Target, a UBC core domain-containing protein from Euplotes crassus (possibly one domain of it): MPAAYIRRMNKEMSDLKKSGSADVWFYPTEESLLNYEGFIIGPEGSPFEGGMFNMNITIPNDYPFKPPKLVFTTKIFHPSIDFNTGFISMDILYDQWSPAITVPNVLKLIRDFMACPIGDLFQNMEAKCLYHFDYPRYLEVAKYYTQEYA

Starting binder, a 73-residue minibinder: PPRRFRRPPPGPGGEDDERDEDRRDRTTRLARILRARAKKARRFHRKQDREALIEFMQEAYDVILELLRAAAA

Structure prediction before any mutation:
């Protein structure tokens, strides 16, 4: 019997293809089909506009009952994303995960989160401080890193 | 990186080992093709040629889905 996560990933990929979206993409990188690479196109109107942000995606063996692990591999200056490791502080990747959520959904939600960081969660103190206390400077720095790395 | 692609000689269980090696070789080849496609996607994005990007991604999905369907069979 093929592993249940493979059949789920087949469905999710088929649905992503049908959506016609060019804003998020991912593809398998090894034979177990647990490890993927992907990208998110920076949201229009945000300081990430024009960037292609690469990610590593790891699917657990008991997916979808446990969340995927996603980290940015392209540098991004954002309050809730660790600049050095690409770690993403979002509730849906942890205690708000639901098996109804899919990898394409997560990618699209991260994309929305890039444009509109919500809450007090932070992984980058400099970005958080600029976001709250000097928003024009936040936009300038985030845009600079997008142009330099993405 | 170390050479992982060198084919070992068949052992006592040779046919099963050869099928596993052939599967690994096919998956490695497909992964290389998909990485090359991702690189082209970046190029189309940089040129702001969104129609070319979408078309290219749609073709790449066919490769990805072939791999996933074969693994699910």
């Amino acid at each position: 019997m093929p592993a249940a996560y493979i059949r789920r990933m087949n469905k999710e990929m088929s649905d992503l293809k049908k959506s016609g979206s060019a804003d998020v993409w991912f593809y398998p990188t090894e034979e177990s089909l647990l490890n993927y690479e992907g990208f998110i196109i920076g949201p229009e109107g945000s300081p990430f506009e024009g960037g292609m942000f690469n990610m590593n995606i790891t699917i657990p063996n008991d997916y979808p009952f446990k969340p995927p692990k996603l980290v940015f591999t392209t540098k991004i200056f954002h309050p809730s994303i660790d600049f050095n490791t690409g770690f993403i502080s979002m509730d849906i990747l942890y205690d708000q995960w639901s098996p109804a959520i899919t990898v394409p959904n997560v990618l699209k939600l991260i994309r929305d989160f890039m444009a509109c960081p919500i809450g007090d969660l932070f992984q980058n103190m400099e970005a958080k401080c600029l976001y709250h206390f000097d928003y024009p400077r936040y936009l300038e720095v985030a845009k600079y890193y997008t142009q330099e790395y993405a | 990186p170390p050479r992982r692609f060198r084919r070992p000689p068949p052992g006592p269980g040779g046919e099963d080992d050869e099928r596993d090696e052939d599967r690994r070789d096919r998956t490695t080849r497909l992964a290389r093709i998909l990485r090359a496609r991702a690189k082209k996607a970046r190029r189309f994005h940089r040129k702001q040629d969104r129609e070319a990007l979408i078309e290219f991604m749609q073709e790449a999905y066919d490769v990805i889905l072939e791999l996933l369907r074969a693994a699910a069979a």

The site spans a target helix bearing Met13 and Lys17, strands bearing Trp25, Tyr27, Phe39 and Met52, and neighbouring loops. The binder's first helix runs from the target's Glu31 across the strands, while its second lies along Ala22, Trp25 and the target helix. All structures and effects on binding here are computed rather than measured, and may be mistaken. Each variant is built on, and compared with, the best design so far, called the reference.

Q: What does Y61G do, in the binder's second helix?

A: It is predicted to impair binding. Binder Tyr61 rests against the target's Met13, Leu16, Lys17 and Trp25, whereas glycine only grazes Lys17 and Trp25. Removing the ring probably leaves this largely nonpolar patch uncovered, and glycine also tends to destabilize helices. The starting design remains the reference.

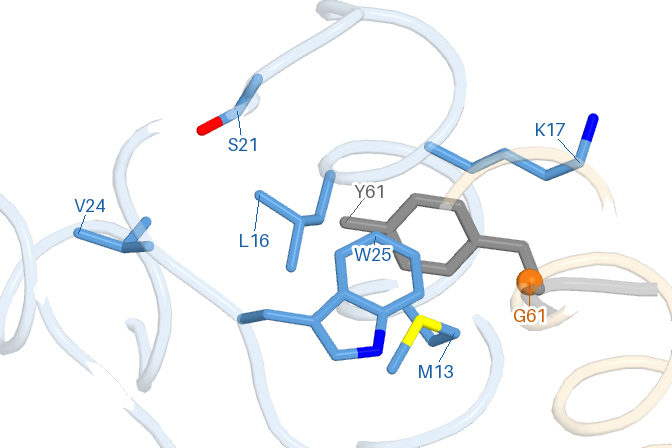
Y61G near target Met13, Leu16, Lys17 and Trp25, with the old side chain gray, the new one orange and target residues blue. These views use one predicted model apiece and draw its polar contacts as dashes; the description keeps to bonds found in a majority of the models.

Q: How does A38I fare, in the first helix?

A: This variant underperforms in silico and is dropped. Binder Ala38 sits against the target's Trp25 and Tyr27; isoleucine keeps Tyr27 but trades Trp25 for Phe39. Farther away, binder Leu68 loses target Met9 and binder Ala71 loses target Ile6. A branched side chain may be too bulky here, shifting how the helices settle.

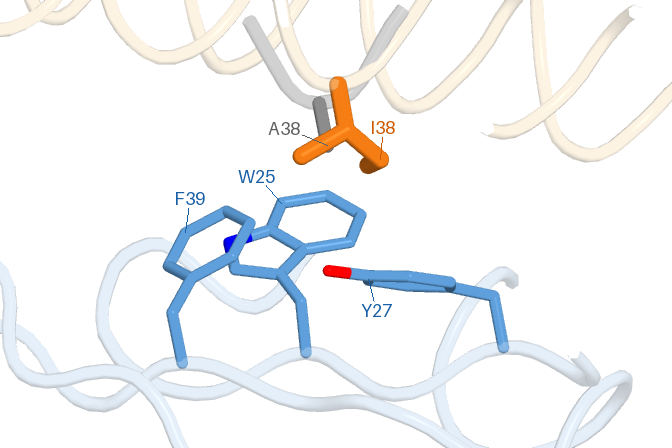
A38I with target Trp25, Tyr27 and Phe39.

Q: What about A31L, earlier in the same helix?

A: It is predicted to improve binding. Binder Ala31 touches only the target's Thr29, while leucine extends over Pro28, Thr29, Glu30 and Glu31. Even polar residues offer carbon surfaces to pack against, and covering them seems to outweigh the losses: binder Arg35's salt bridge to target Glu37, and binder Leu67's contacts with target Pro28 and Leu33. A31L enters the reference.

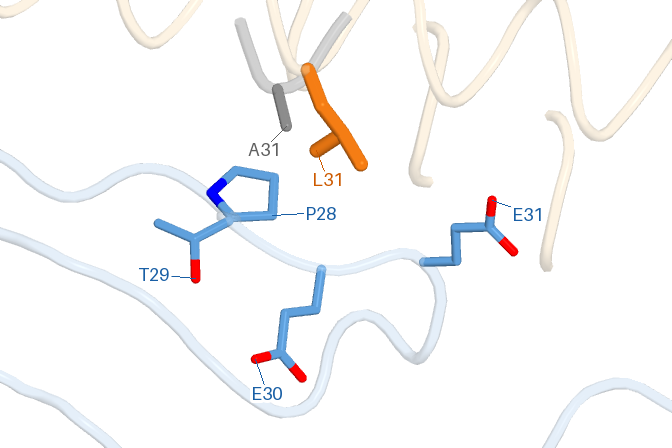
A31L beside target Pro28, Thr29, Glu30 and Glu31.

Q: What comes of R42N/R69K, one substitution in each helix?

A: The pair is expected to hurt. Binder Arg42 lies against the target's Met52 and hydrogen-bonds to Asn54, but the shorter asparagine scarcely reaches either. Binder position 69 just brushes target Asn10 as either arginine or lysine. Lost reach at 42 is the likelier cause, though the substitutions are not tested separately. Neither is kept.

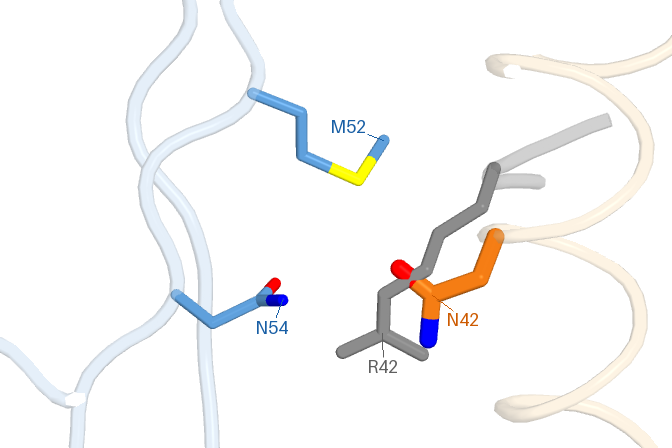
R42N with target Met52 and Asn54.

Q: How does A60M compare, in the second helix?

A: It outperforms the reference in silico and is carried forward. Binder residue 60 contacts the target's Trp25 both before and after, and the long, flexible methionine may cover that ring more fully. Hydrogen bonds to the target backbone also appear elsewhere, from binder Arg35 to Thr29 and from binder Arg42 to Met52 and Ala150, so part of the benefit could be indirect.

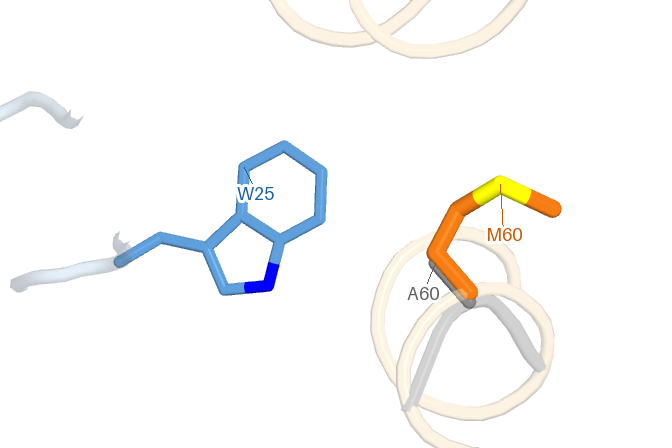
A60M next to target Trp25.

Q: What happens with P8N, in the binder's N-terminal loop?

A: Predicted binding is about the same. Neither proline nor asparagine makes a lasting contact with the target, which probably explains the indifference, although binder Arg35 now also leans on target Thr29. The reference keeps Pro8.

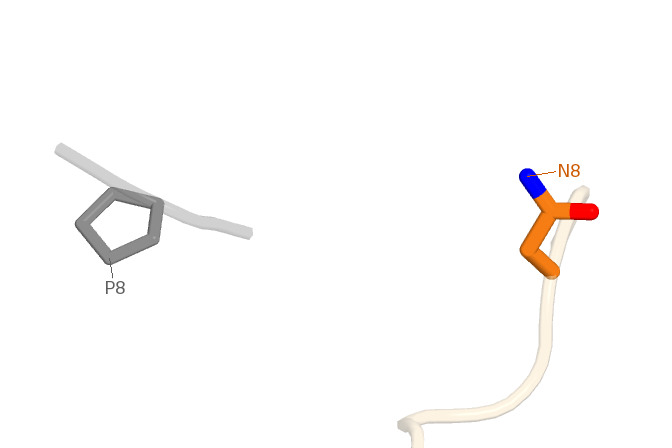
P8N, with the old binder overlaid on the new pose and no target residue close enough to draw.

Q: What is the effect of T28K/L65Q, in the first and second helices respectively?

A: Together they are predicted to impair binding severely. At binder position 28, threonine's hydrogen bond to the target's Glu31 becomes a simple packing contact from lysine. Binder Leu65 covers target Met13 and Ser14, which glutamine abandons for a hydrogen bond to Asn10. Giving up nonpolar cover on Met13 is plausibly costly, but this variant alone cannot apportion blame. It is discarded.

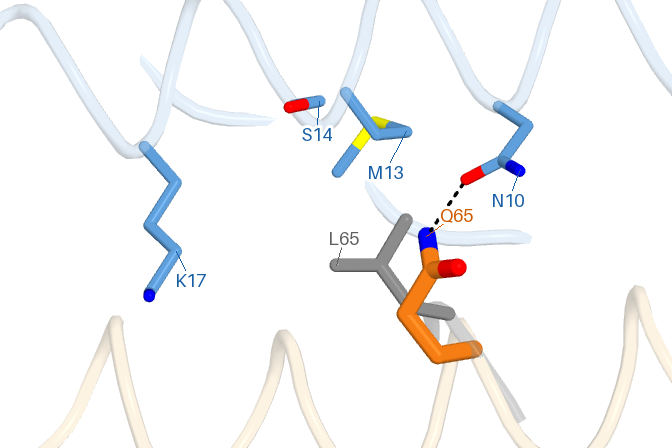
L65Q with target Asn10, Met13, Ser14 and Lys17.

Q: And R3I, near the binder's N-terminus?

A: It is expected neither to help nor to hurt. Binder residue 3 forms no persistent target contact as arginine or isoleucine, so the added hydrophobic surface apparently has no partner. Binder Phe56 picks up target Trp25 without evident benefit, and the reference stands.

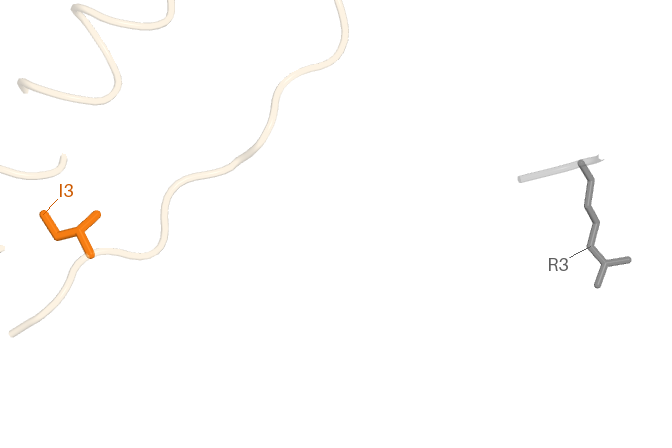
R3I, with the old binder superposed on the new pose and no target residue near enough to show.

Q: How does T28K/M57L do, with one substitution in each helix?

A: This combination is predicted to improve binding, and both substitutions join the reference. Binder Lys28 lies against the target's Glu31 and forms a salt bridge in place of threonine's hydrogen bond. Binder Leu57 keeps methionine's contacts with target Ala22 and Trp25 and adds Phe39, though binder Ile54 slips off Ala22. Charge pairing, a better nonpolar fit or both could be responsible. Since Lys28 is acceptable here, L65Q becomes the main suspect in T28K/L65Q.

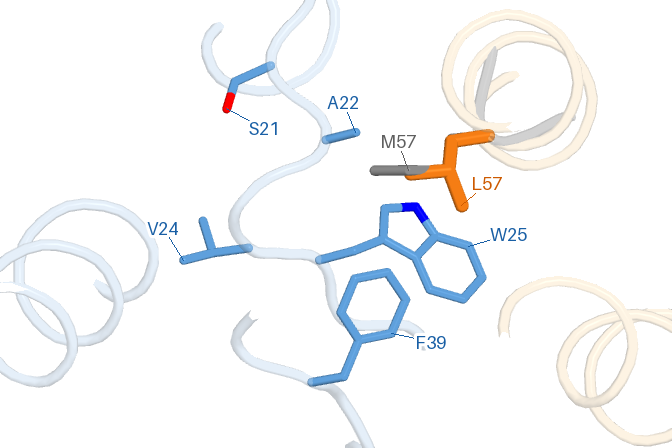
M57L among target Ala22, Trp25 and Phe39.

Q: What follows from I54N/Y61L, both in the second helix?

A: The variant underperforms badly in silico and is set aside. Binder Ile54 only skims the target's Gly20 and Ala22, and asparagine settles onto Ala22. Binder Leu61 meets the same target residues as tyrosine: Met13, Leu16, Lys17 and Trp25. Meanwhile, binder Ala38 loses target Trp25 and binder Leu53 loses target Ala22. Leucine may fill the patch less well than a ring, or asparagine may weaken the helix; the two effects cannot be separated.

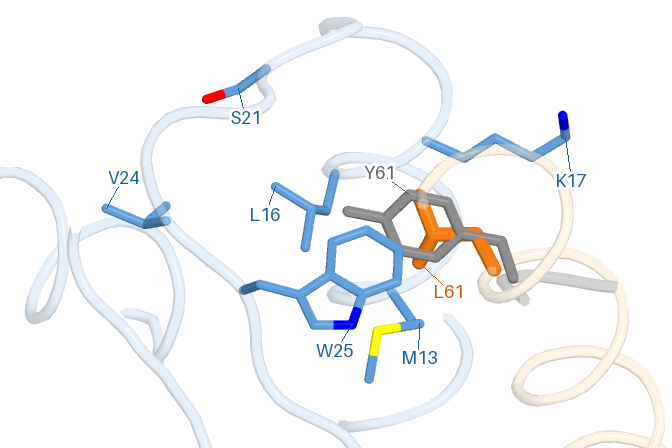
Y61L with target Met13, Leu16, Lys17 and Trp25.

Q: Where does R7L/L53F stand, with substitutions in the N-terminal loop and second helix?

A: It performs about as well as the reference in silico and is not adopted. Binder residue 7 has no stable target contact in either form. Binder Phe53 retains leucine's contact with the target's Ala22 and also reaches Phe39 and Met52. There appears to be room for a ring, but touching more residues brings no predicted advantage here.

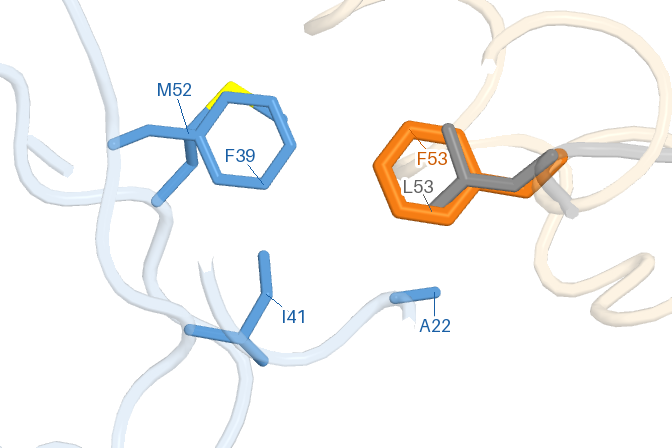
L53F near target Ala22, Phe39, Ile41 and Met52.

Q: What does L68R do, toward the end of the second helix?

A: It is expected to hurt a great deal. Binder Leu68 nestles among the target's Met9, Asn10, Met13 and Leu33, with a backbone hydrogen bond to Asn10. Arginine still touches and hydrogen-bonds to Asn10 but leaves the hydrophobic residues behind, suggesting that a charged group suits this greasy pocket poorly. Binder Lys28, Leu31 and Ala38 lose contacts too. Leu68 stays.

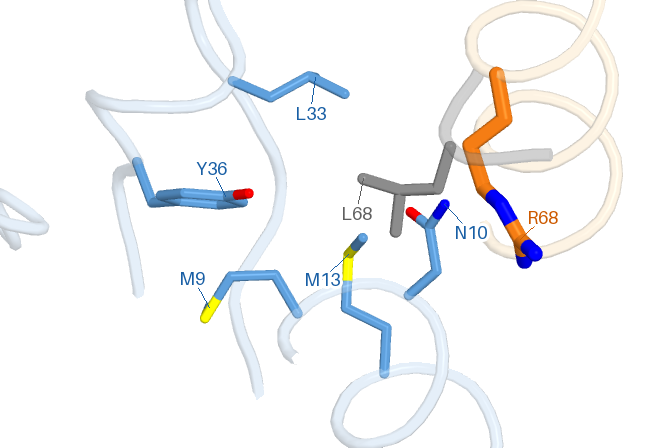
L68R with target Met9, Asn10, Met13, Leu33 and Tyr36.

Q: How does P8N fare on the present reference?

A: Again, predicted binding is essentially unchanged. Binder loop residue 8 stays free of lasting target contacts either way, and the substitution is not retained.

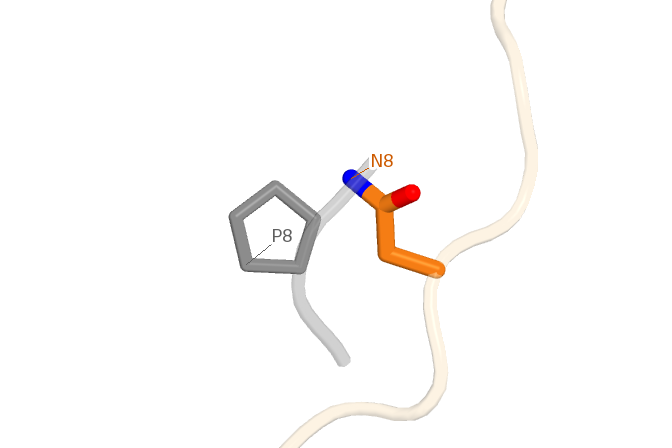
P8N, with the old binder placed over the new pose and no target residue within drawing range.

Q: What about R35Y, in the first helix?

A: A large impairment of binding is predicted. Binder Arg35 hydrogen-bonds to the backbone of the target's Thr29; tyrosine instead lies against Tyr27, Thr29 and Glu37 and hydrogen-bonds to Glu37. However, binder Thr27 and Lys28 lose their packing against target Glu31, and binder Leu31 loses target Thr29. The rigid ring may push this end of the helix off the target loop, and it removes a positive charge near acidic residues. The reference keeps Arg35.

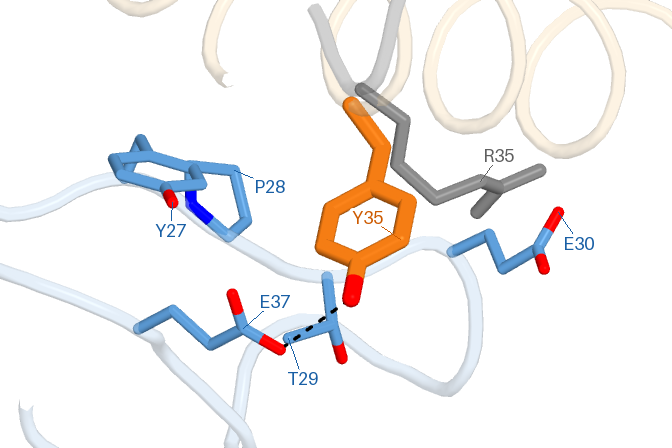
R35Y with target Tyr27, Pro28, Thr29, Glu30 and Glu37.

Q: What results from I64E, in the second helix?

A: It is expected to make little difference. Binder Ile64 contacts the target's Met13, Trp25, Tyr27 and Pro28. Glutamate still rests on Met13, Tyr27 and Pro28 and hydrogen-bonds to Trp25. Its carbon stem may preserve the packing while the bond offsets the cost of a charge in nonpolar surroundings. Ile64 remains in the reference.

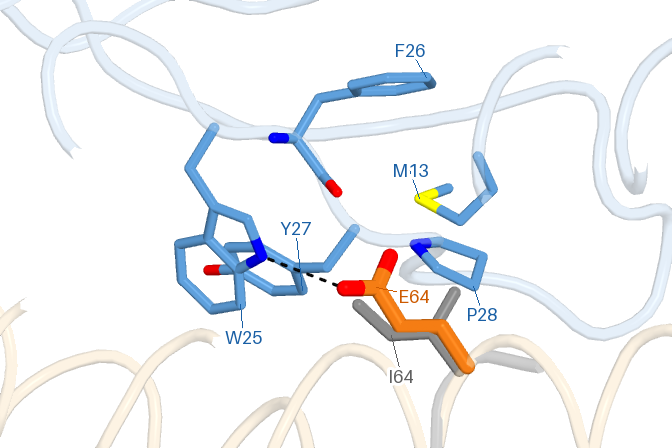
I64E with target Met13, Trp25, Tyr27 and Pro28.

Q: How does Y61W compare, in the same helix?

A: It underperforms in silico and is not kept. Binder Trp61 touches the target's Met13, Leu16, Lys17 and Trp25, just as tyrosine does, so the contacts do not explain the result. Taken with the glycine and leucine variants, it suggests that tyrosine's particular size and shape suit this patch.

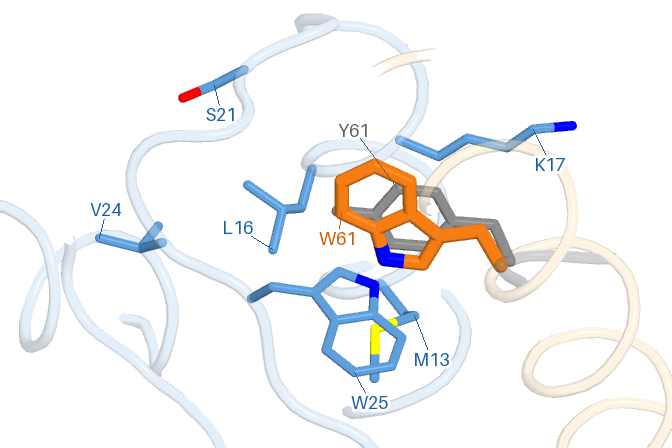
Y61W beside target Met13, Leu16, Lys17 and Trp25.

The best design overall carries T28K/A31L/M57L/A60M. It far outperforms the starting design in silico, and its interface is predicted with confidence.

Final binder: PPRRFRRPPPGPGGEDDERDEDRRDRTKRLLRILRARAKKARRFHRKQDREALIEFLQEMYDVILELLRAAAA

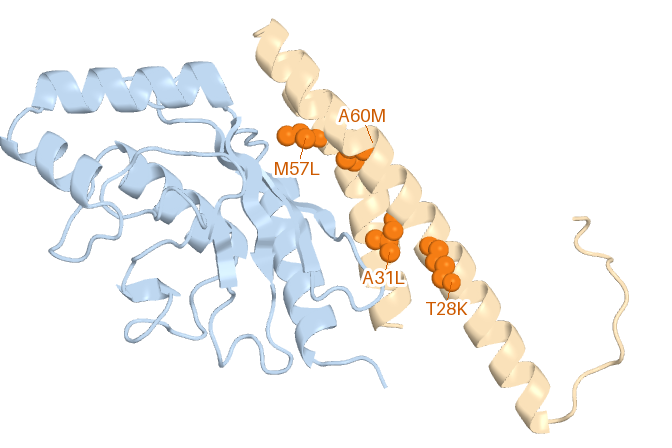
The whole final complex, with the target pale blue, the binder pale orange and side chains that differ from the start as orange spheres.

For this target, the predictions favor a nonpolar face on the binder's second helix. Tyrosine at 61 spans the target's Met13, Leu16, Lys17 and Trp25, leucines at 65 and 68 cover the area around Met13, and methionine at 60 and leucine at 57 meet Trp25. Position 64 accepts either isoleucine or a hydrogen-bonding glutamate.

On the binder's first helix, they favor leucine at 31 against the target's Pro28 to Glu31, a small residue at 38, and long, positive side chains at 28, 35 and 42 that reach target Glu31 or the target backbone. The evidence for positions 28, 42, 57 and 65 comes only from paired substitutions.

The predictions argue against arginine at binder position 68, tyrosine at 35, isoleucine at 38 and any of the tested replacements for Tyr61, and probably against glutamine at 65 and asparagine at 42. The substitutions tried in the N-terminal loop offer no predicted gain.